Side-chain recognition between a minibinder and human Target of Myb protein 1

A helical protein surface that mixes hydrocarbon with charge poses a double problem: a partner must cover the nonpolar side chains without stripping water from charged groups that it cannot compensate. This site on human Target of Myb protein 1 is such a surface, with methionine, leucine and valine lying among many glutamates and several arginines. The partner here is a helical minibinder of 92 residues.

Target sequence: GPLGSEQIGKLRSELEMVSGNVRVMSEMLTELVPTQAEPADLELLQELNRTCRAMQQRVLELIPQIANEQLTEELLIVNDNLNNVFLRHERFERFRTGQTTKA

Starting binder sequence: EEKREEEEKREEKRDEAREALKKLLQAIEELFEARRKGDRKAIRSAARDIRIALNRALEIAEEVGDERLERIVRRFRSALGPYIDEIEREEQ

Predicted starting complex, target first:
Amino acid sequence: GPLGSEQIGKLRSELEMVSGNVRVMSEMLTELVPTQAEPADLELLQELNRTCRAMQQRVLELIPQIANEQLTEELLIVNDNLNNVFLRHERFERFRTGQTTKA
Amino acid sequence: EEKREEEEKREEKRDEAREALKKLLQAIEELFEARRKGDRKAIRSAARDIRIALNRALEIAEEVGDERLERIVRRFRSALGPYIDEIEREEQ
């Protein structure tokens, strides 16, 4: 394709970085108890969410620009994983603030 | 009393580790913005900030002995290290 092997490698390295940040966010959401999480951990989780949303913005911008089918598939998978952690974070926040179904 | 002071010191160190992680996340955002602009100077600056924040977060996490923080920082290092190493090699 139009992308050289060096450019493909750089994009994959960037995607591995994104996936690593998603994994950290996922682990925090699993380990923290919404009603007992320390304020400083909640602030870090909020910052991580902001970073992951910035990463998603770049991923979404790259998808229509990449002609390589394999890279496009990789970008779509990373985007799905980002959406999953955002939904988990939303549920975590709703439970923490008492906006669950029991309310 | 000694236990009370020791606990306060650990909380201060945990807060320092969290601040380093916060700065790391901010530097990652700067890196993405710099790549969008094609600003090579900003890319290098963000990569340096990421490395500094990673090293500081790891040092503090190891001092505190908090297994969760150590695991988090090591995952960031694994995800980011090769990437920022590549950026620095391109400068040469």

All structures and outcomes are computed rather than measured, each effect coming from a comparison of predicted interfaces.

The starting design, which serves as the first lead, meets the target with helices 1 and 3. On helix 1, binder L21, L25, I28 and F32 lie along target L44, L48, T51 and M55. On helix 3, binder I72 and F76 cover target V24, while binder L80 and Y83 cover target M17. Salt bridges flank these contacts. Each mutant is made from the current lead and compared with it.

The first mutant combines A79->G and Y83->M on helix 3, and it is predicted to weaken binding. In the lead, binder A79 rests on target G20, and the tyrosine lies across target S13, E14 and M17. The mutant cannot be placed reliably on the target. Glycine may loosen the helix and methionine may cover the surface less well than a ring, but their effects cannot be separated. Both are discarded.

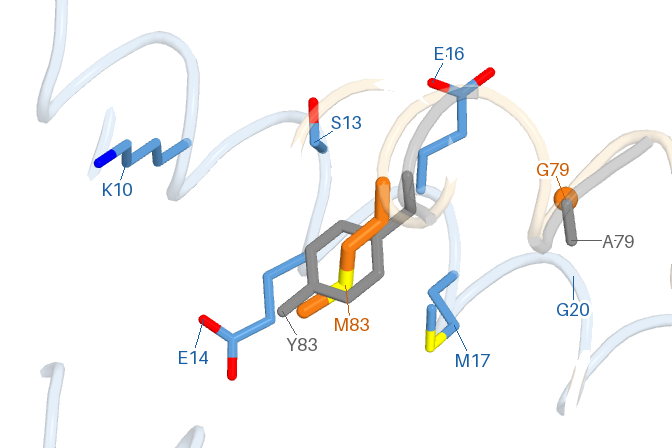
Binder Y83->M and A79->G near target S13, E14, M17 and G20, with old side chains in gray, new ones in orange and target residues in blue. Dashes in these pictures mark polar contacts in a single prediction; only those that persist from model to model count as bonds in the text.

With F32->W on helix 1, computed binding goes down. The phenylalanine sits among target E14, M17, M55 and R58, whereas the tryptophan mutant has no dependable bound arrangement. The larger indole plausibly needs more room than these side chains leave, and the starting design remains the lead.

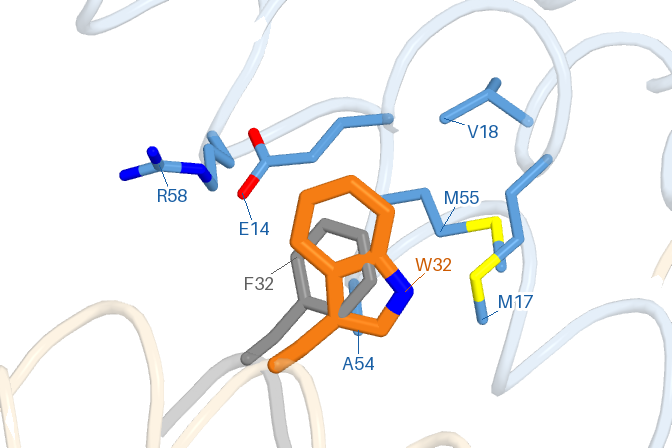
Binder F32->W among target E14, M17, M55 and R58.

The substitution E90->A, near the end of helix 3, comes out behind in the prediction and is set aside. The glutamate forms a salt bridge with target K10, although it also lies near the negative charge of target E6. Alanine cannot make that bridge, and the mutant's position on the target becomes uncertain. The attraction is probably worth more than the neighbouring repulsion costs.

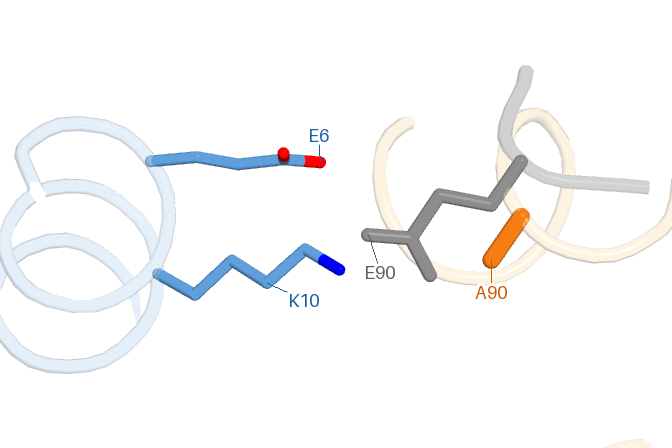
Binder E90->A beside target E6 and K10.

Pairing F32->M on helix 1 with A79->S on helix 3 is predicted to strengthen binding greatly. Methionine keeps the ring's contacts with target M17 and M55 and reaches A54 in place of E14 and R58, while binder R35 now leans on target R58. Serine only grazes target E16, M17 and G20, where alanine rested on G20. A flexible thioether may fit between the target's methionines better than a rigid ring, though neither substitution is tested alone. Both pass into the new lead.

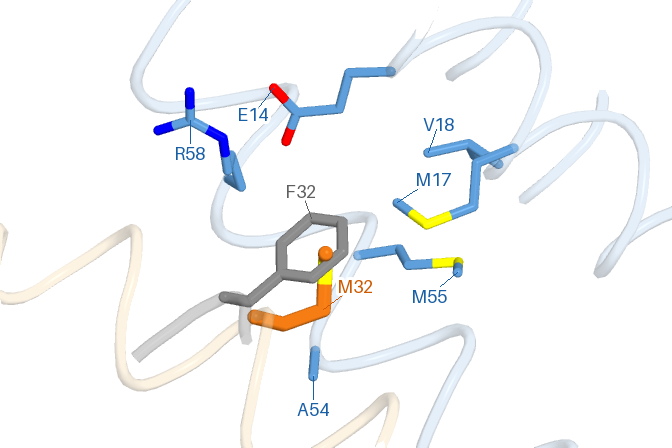
Binder F32->M among target M17, A54, M55 and R58.

One turn along helix 1, R35->L sends computed binding sharply up. The arginine presses against target R58, bringing positive charges together. Leucine keeps that contact without the charge, and binder L31 now reaches target M17. The likely lesson is that a target arginine offers a packing surface, which a neutral side chain can use without repulsion. This mutant becomes the current lead.

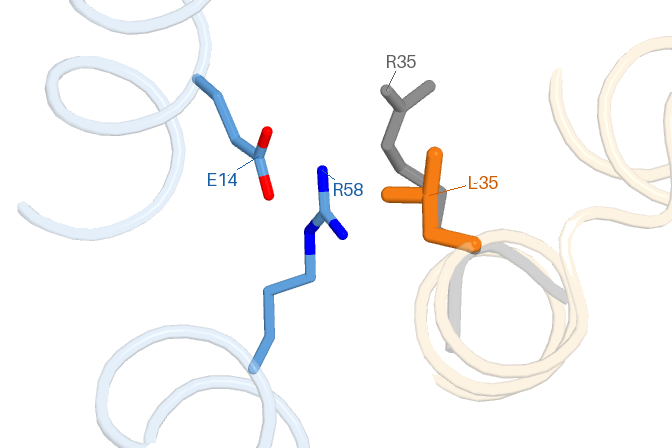
Binder R35->L beside target E14 and R58.

For L25->S, also on helix 1, predicted binding is greatly reduced. Leucine lies against target E47, L48 and T51. Serine retains the E47 contact and the backbone hydrogen bond to T51, but loses the packing on L48 and T51. Small, polar serine probably leaves this nonpolar patch poorly covered, and new contacts from binder K22 and Q26 do not make up the loss. Leucine stays.

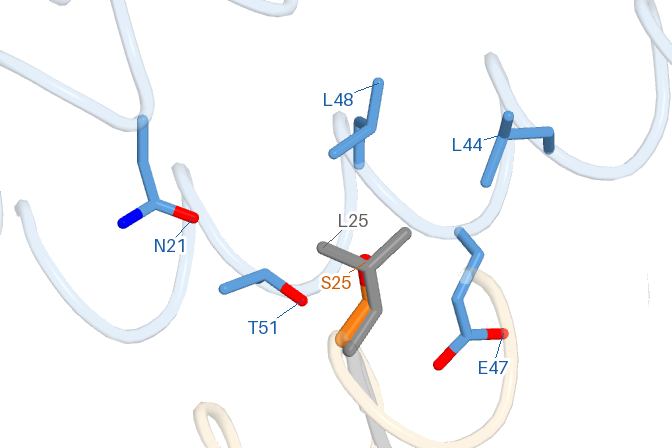
Binder L25->S facing target E47, L48 and T51.

The mutant carrying E11->K and E86->D leaves predicted binding essentially unchanged. Binder position 11, on helix 1, has no lasting contact with the target in either form. On helix 3, shortening glutamate to aspartate exchanges packing on target K10 for a glancing approach to S13, suggesting that this packing contributes little. Neither substitution is kept.

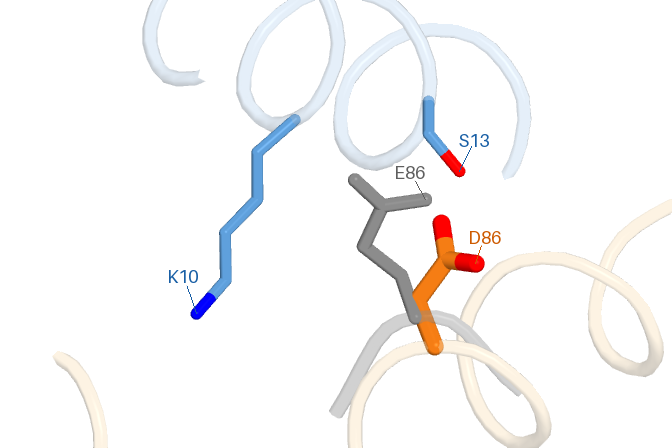
Binder E86->D near target K10 and S13.

On helix 3, F76->L comes out about level with the current lead in the prediction. Leucine touches target N21 and V24 just as phenylalanine does, while contacts elsewhere are both gained and lost. An aromatic ring appears unnecessary here so long as a substantial nonpolar group remains. The lead retains phenylalanine.

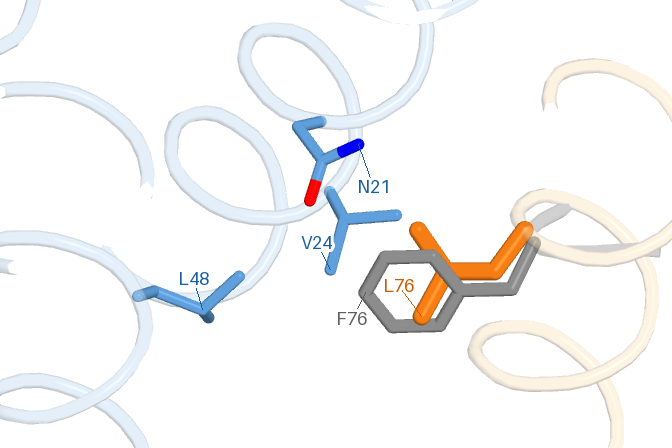
Binder F76->L near target N21, V24 and L48.

Further along that helix, Y83->Q is predicted to weaken binding severely. Tyrosine covers target S13, E14 and M17 and makes a backbone hydrogen bond with S13. Glutamine still touches S13 and M17, but the E14 contact and the hydrogen bond disappear. A flexible polar amide is presumably a poor cover for the surface around a methionine. The substitution is dropped.

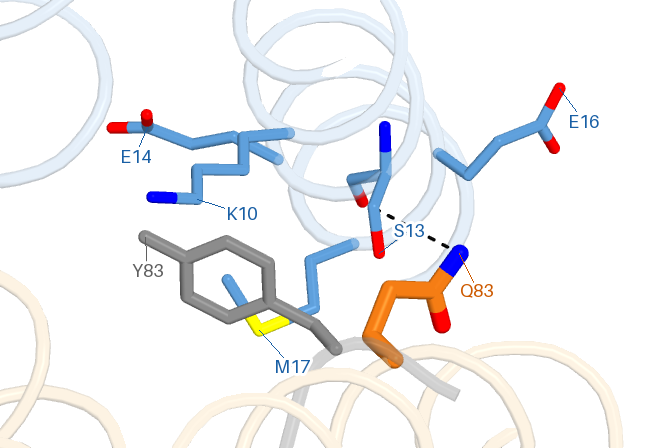
Binder Y83->Q beside target S13, E14 and M17.

When K22->W and R36->Y are made together on helix 1, computed binding falls steeply. In the lead, the lysine forms a salt bridge with target E43 and touches E47, and the arginine lies against target E61. No trustworthy placement emerges for the mutant. Replacing cations with bulky aromatics beside glutamates may sacrifice both charge complementarity and fit, but either substitution could dominate. The lead stands.

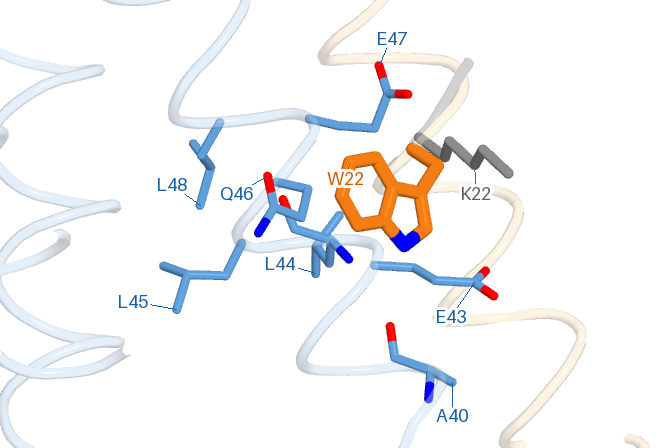
Binder K22->W, with the mutant laid onto the earlier design's pose, near target E43, L44 and E47.

The helix 3 substitution R68->F makes no appreciable difference to predicted binding and is not adopted. Arginine touches target E31 and pairs with D41. Phenylalanine gives up that salt bridge and spreads over target E27, M28 and E31, while binder R71, I72 and F76 lose some of their contacts. The new packing seems roughly to repay what is lost.

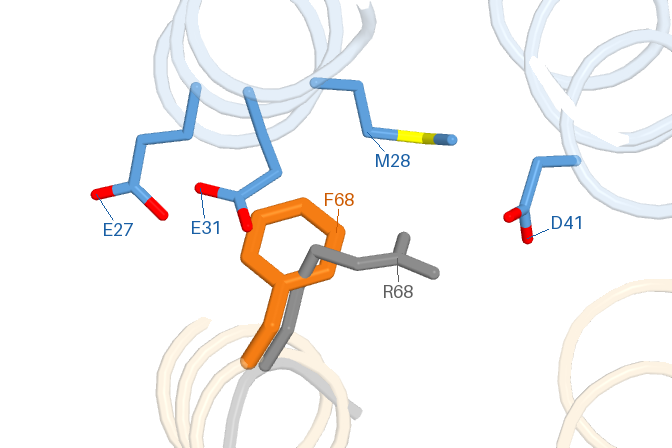
Binder R68->F among target E27, M28, E31 and D41.

With E11->R and E29->K, both charge reversals on helix 1, predicted binding is improved. Binder position 11 still makes no persistent contact. Binder E29 pairs with target R50 but also lies near target E47, a like charge. Lysine removes both the bridge and the repulsion and rests along target R50 and A54, while binder R36 gains a salt bridge with target E61. Added positive charge may suit this acidic target generally, so the credit cannot go to position 29 alone. Both substitutions enter the current lead.

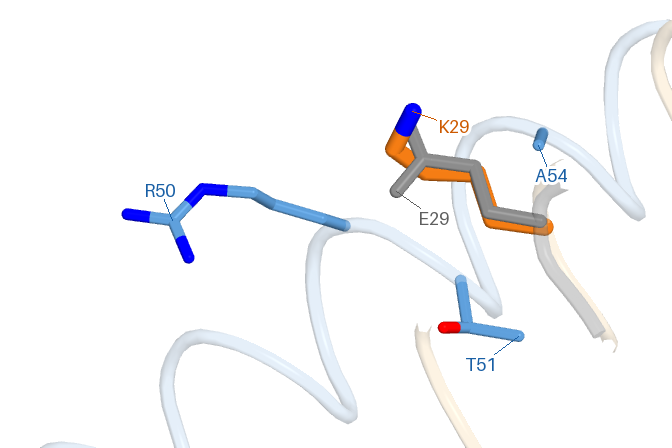
Binder E29->K beside target R50, T51 and A54.

Combining Q26->R on helix 1 with Y83->L on helix 3 leaves computed binding about where it is. Arginine adds a salt bridge to glutamine's contact with target E47, and leucine covers target S13, E14 and M17 as tyrosine does. Set beside the glutamine mutant at position 83, this suggests that nonpolar coverage matters more than the ring itself, although the new bridge could mask a loss. The pair is not carried forward.

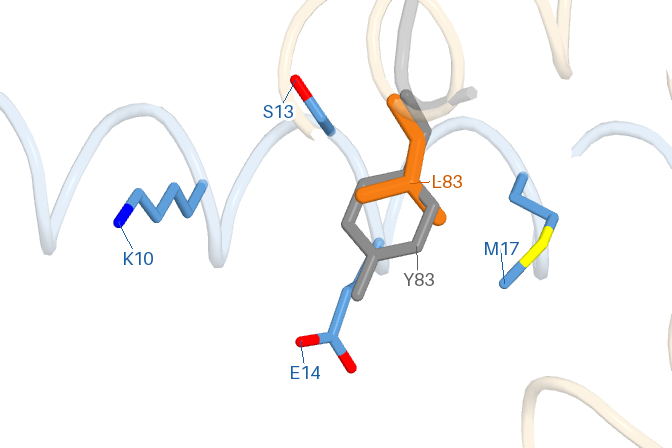
Binder Y83->L beside target S13, E14 and M17.

The mutant with E1->L and I28->Q roughly ties with the current lead in the prediction. Binder residue 1, in the terminal loop, has no stable contact before or after. On helix 1, isoleucine touches target T51, whereas glutamine hydrogen-bonds to target N21 and lies against M55. Finding a partner may offset the cost of taking the amide out of water. The lead is unaltered.

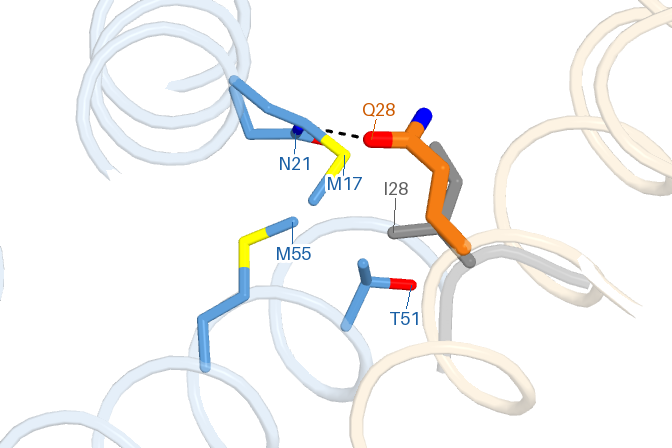
Binder I28->Q among target N21, T51 and M55.

With F76->H on helix 3, predicted binding is reduced. Histidine keeps the contact with target V24 but loses that with N21. Since leucine is tolerated here, the polarity of imidazole is a likelier cause than its smaller size. Phenylalanine is retained.

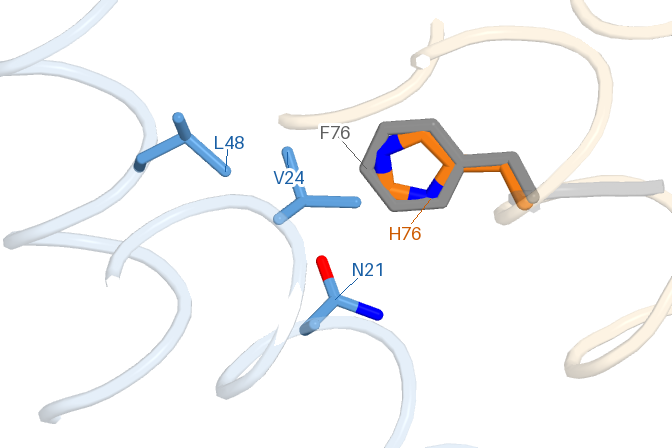
Binder F76->H near target N21, V24 and L48.

The adjacent charge reversal, R75->E, has little effect on computed binding. Arginine pairs with target E27 while lying close to the positive target R23. Glutamate pairs with R23 instead, but approaches the negative target E16. Both touch target V24. Either charge thus meets attraction and repulsion, which may explain the balance, and the lead keeps arginine.

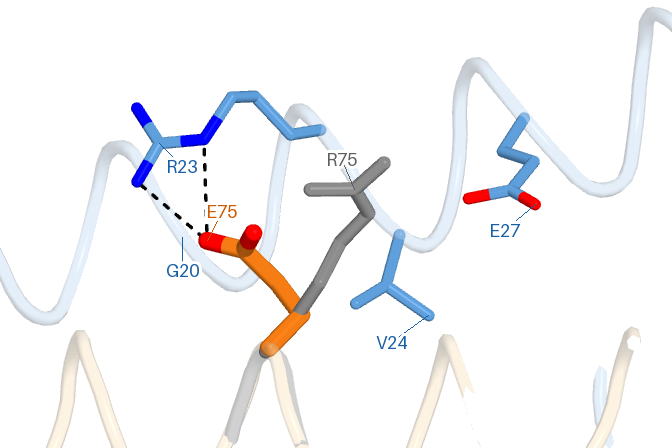
Binder R75->E beside target R23, V24 and E27.

For K22->H on helix 1 together with I72->M on helix 3, predicted binding is about the same. Histidine loses the lysine's salt bridge with target E43 but lies against E43, L44 and E47. Methionine keeps the isoleucine's contact with target V24 and trades M28 for L44. These look like exchanges of similar worth, although opposing effects could cancel. Neither is taken up.

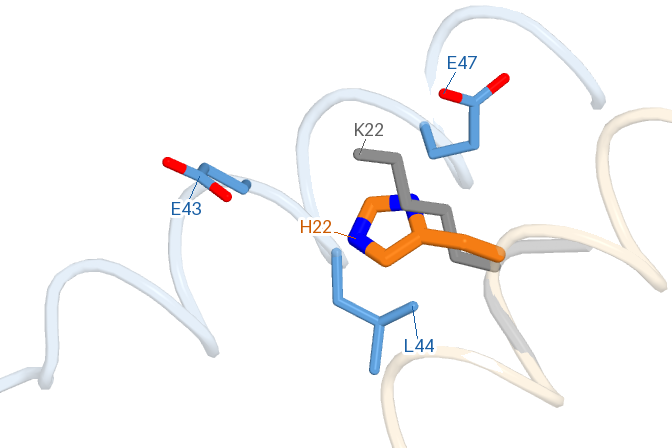
Binder K22->H beside target E43, L44 and E47.

Bringing Q26->R and F76->L together yields no clear change in predicted binding. Arginine again forms a salt bridge with target E47, and leucine again preserves the contacts with target N21 and V24. Elsewhere, binder L25 loses its packing on target T51, and binder R68 its bridge with target E31. Because F76->L is neutral alone, the added ion pair appears to bring little net benefit, and the lead stays as it is.

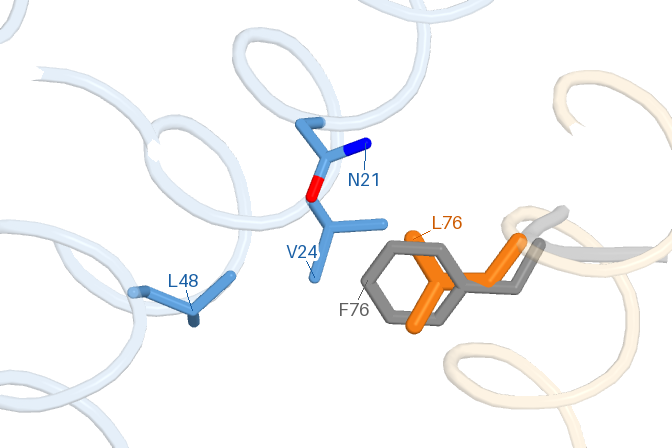
Binder F76->L, in the mutant with Q26->R, near target N21, V24 and L48.

The best design overall carries E11->R, E29->K, F32->M, R35->L and A79->S. Its predicted binding is far better than that of the start, and its interface is modelled with confidence.

Final binder sequence: EEKREEEEKRREKRDEAREALKKLLQAIKELMEALRKGDRKAIRSAARDIRIALNRALEIAEEVGDERLERIVRRFRSSLGPYIDEIEREEQ

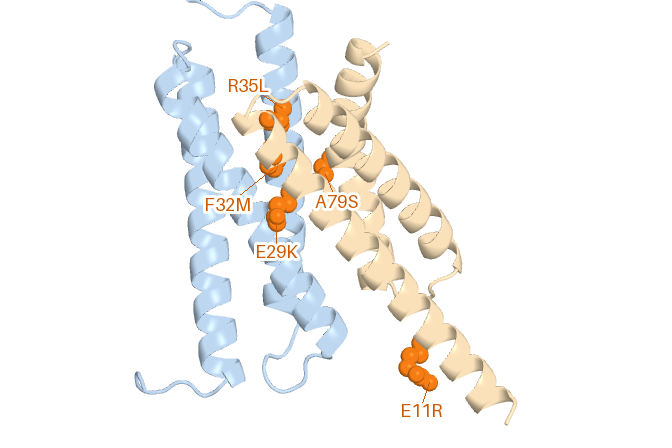
The whole final complex, with the target in pale blue, the binder in pale orange and the side chains that differ from the start as orange spheres.

Against this target, the predictions favor well-fitted nonpolar side chains along both binder helices. On helix 1, these are leucine at position 25 against target L48 and T51, methionine at 32 (introduced with serine at 79) against target M17 and M55, and leucine at 35 against target R58. On helix 3, they are phenylalanine or leucine at 76 over target N21 and V24, and tyrosine, or possibly leucine, at 83 over target S13, E14 and M17.

Around this core, the favored design has a more positive helix 1, with binder K22 and R36 facing target E43 and E61, and keeps binder E90 paired with target K10. Binder positions 26, 28, 68, 72, 75 and 86 appear more tolerant. The predictions argue against serine at 25, histidine at 76, glutamine at 83, tryptophan at 32, large aromatics at 22 and 36 together, and a positive charge at 35 pressed against target R58.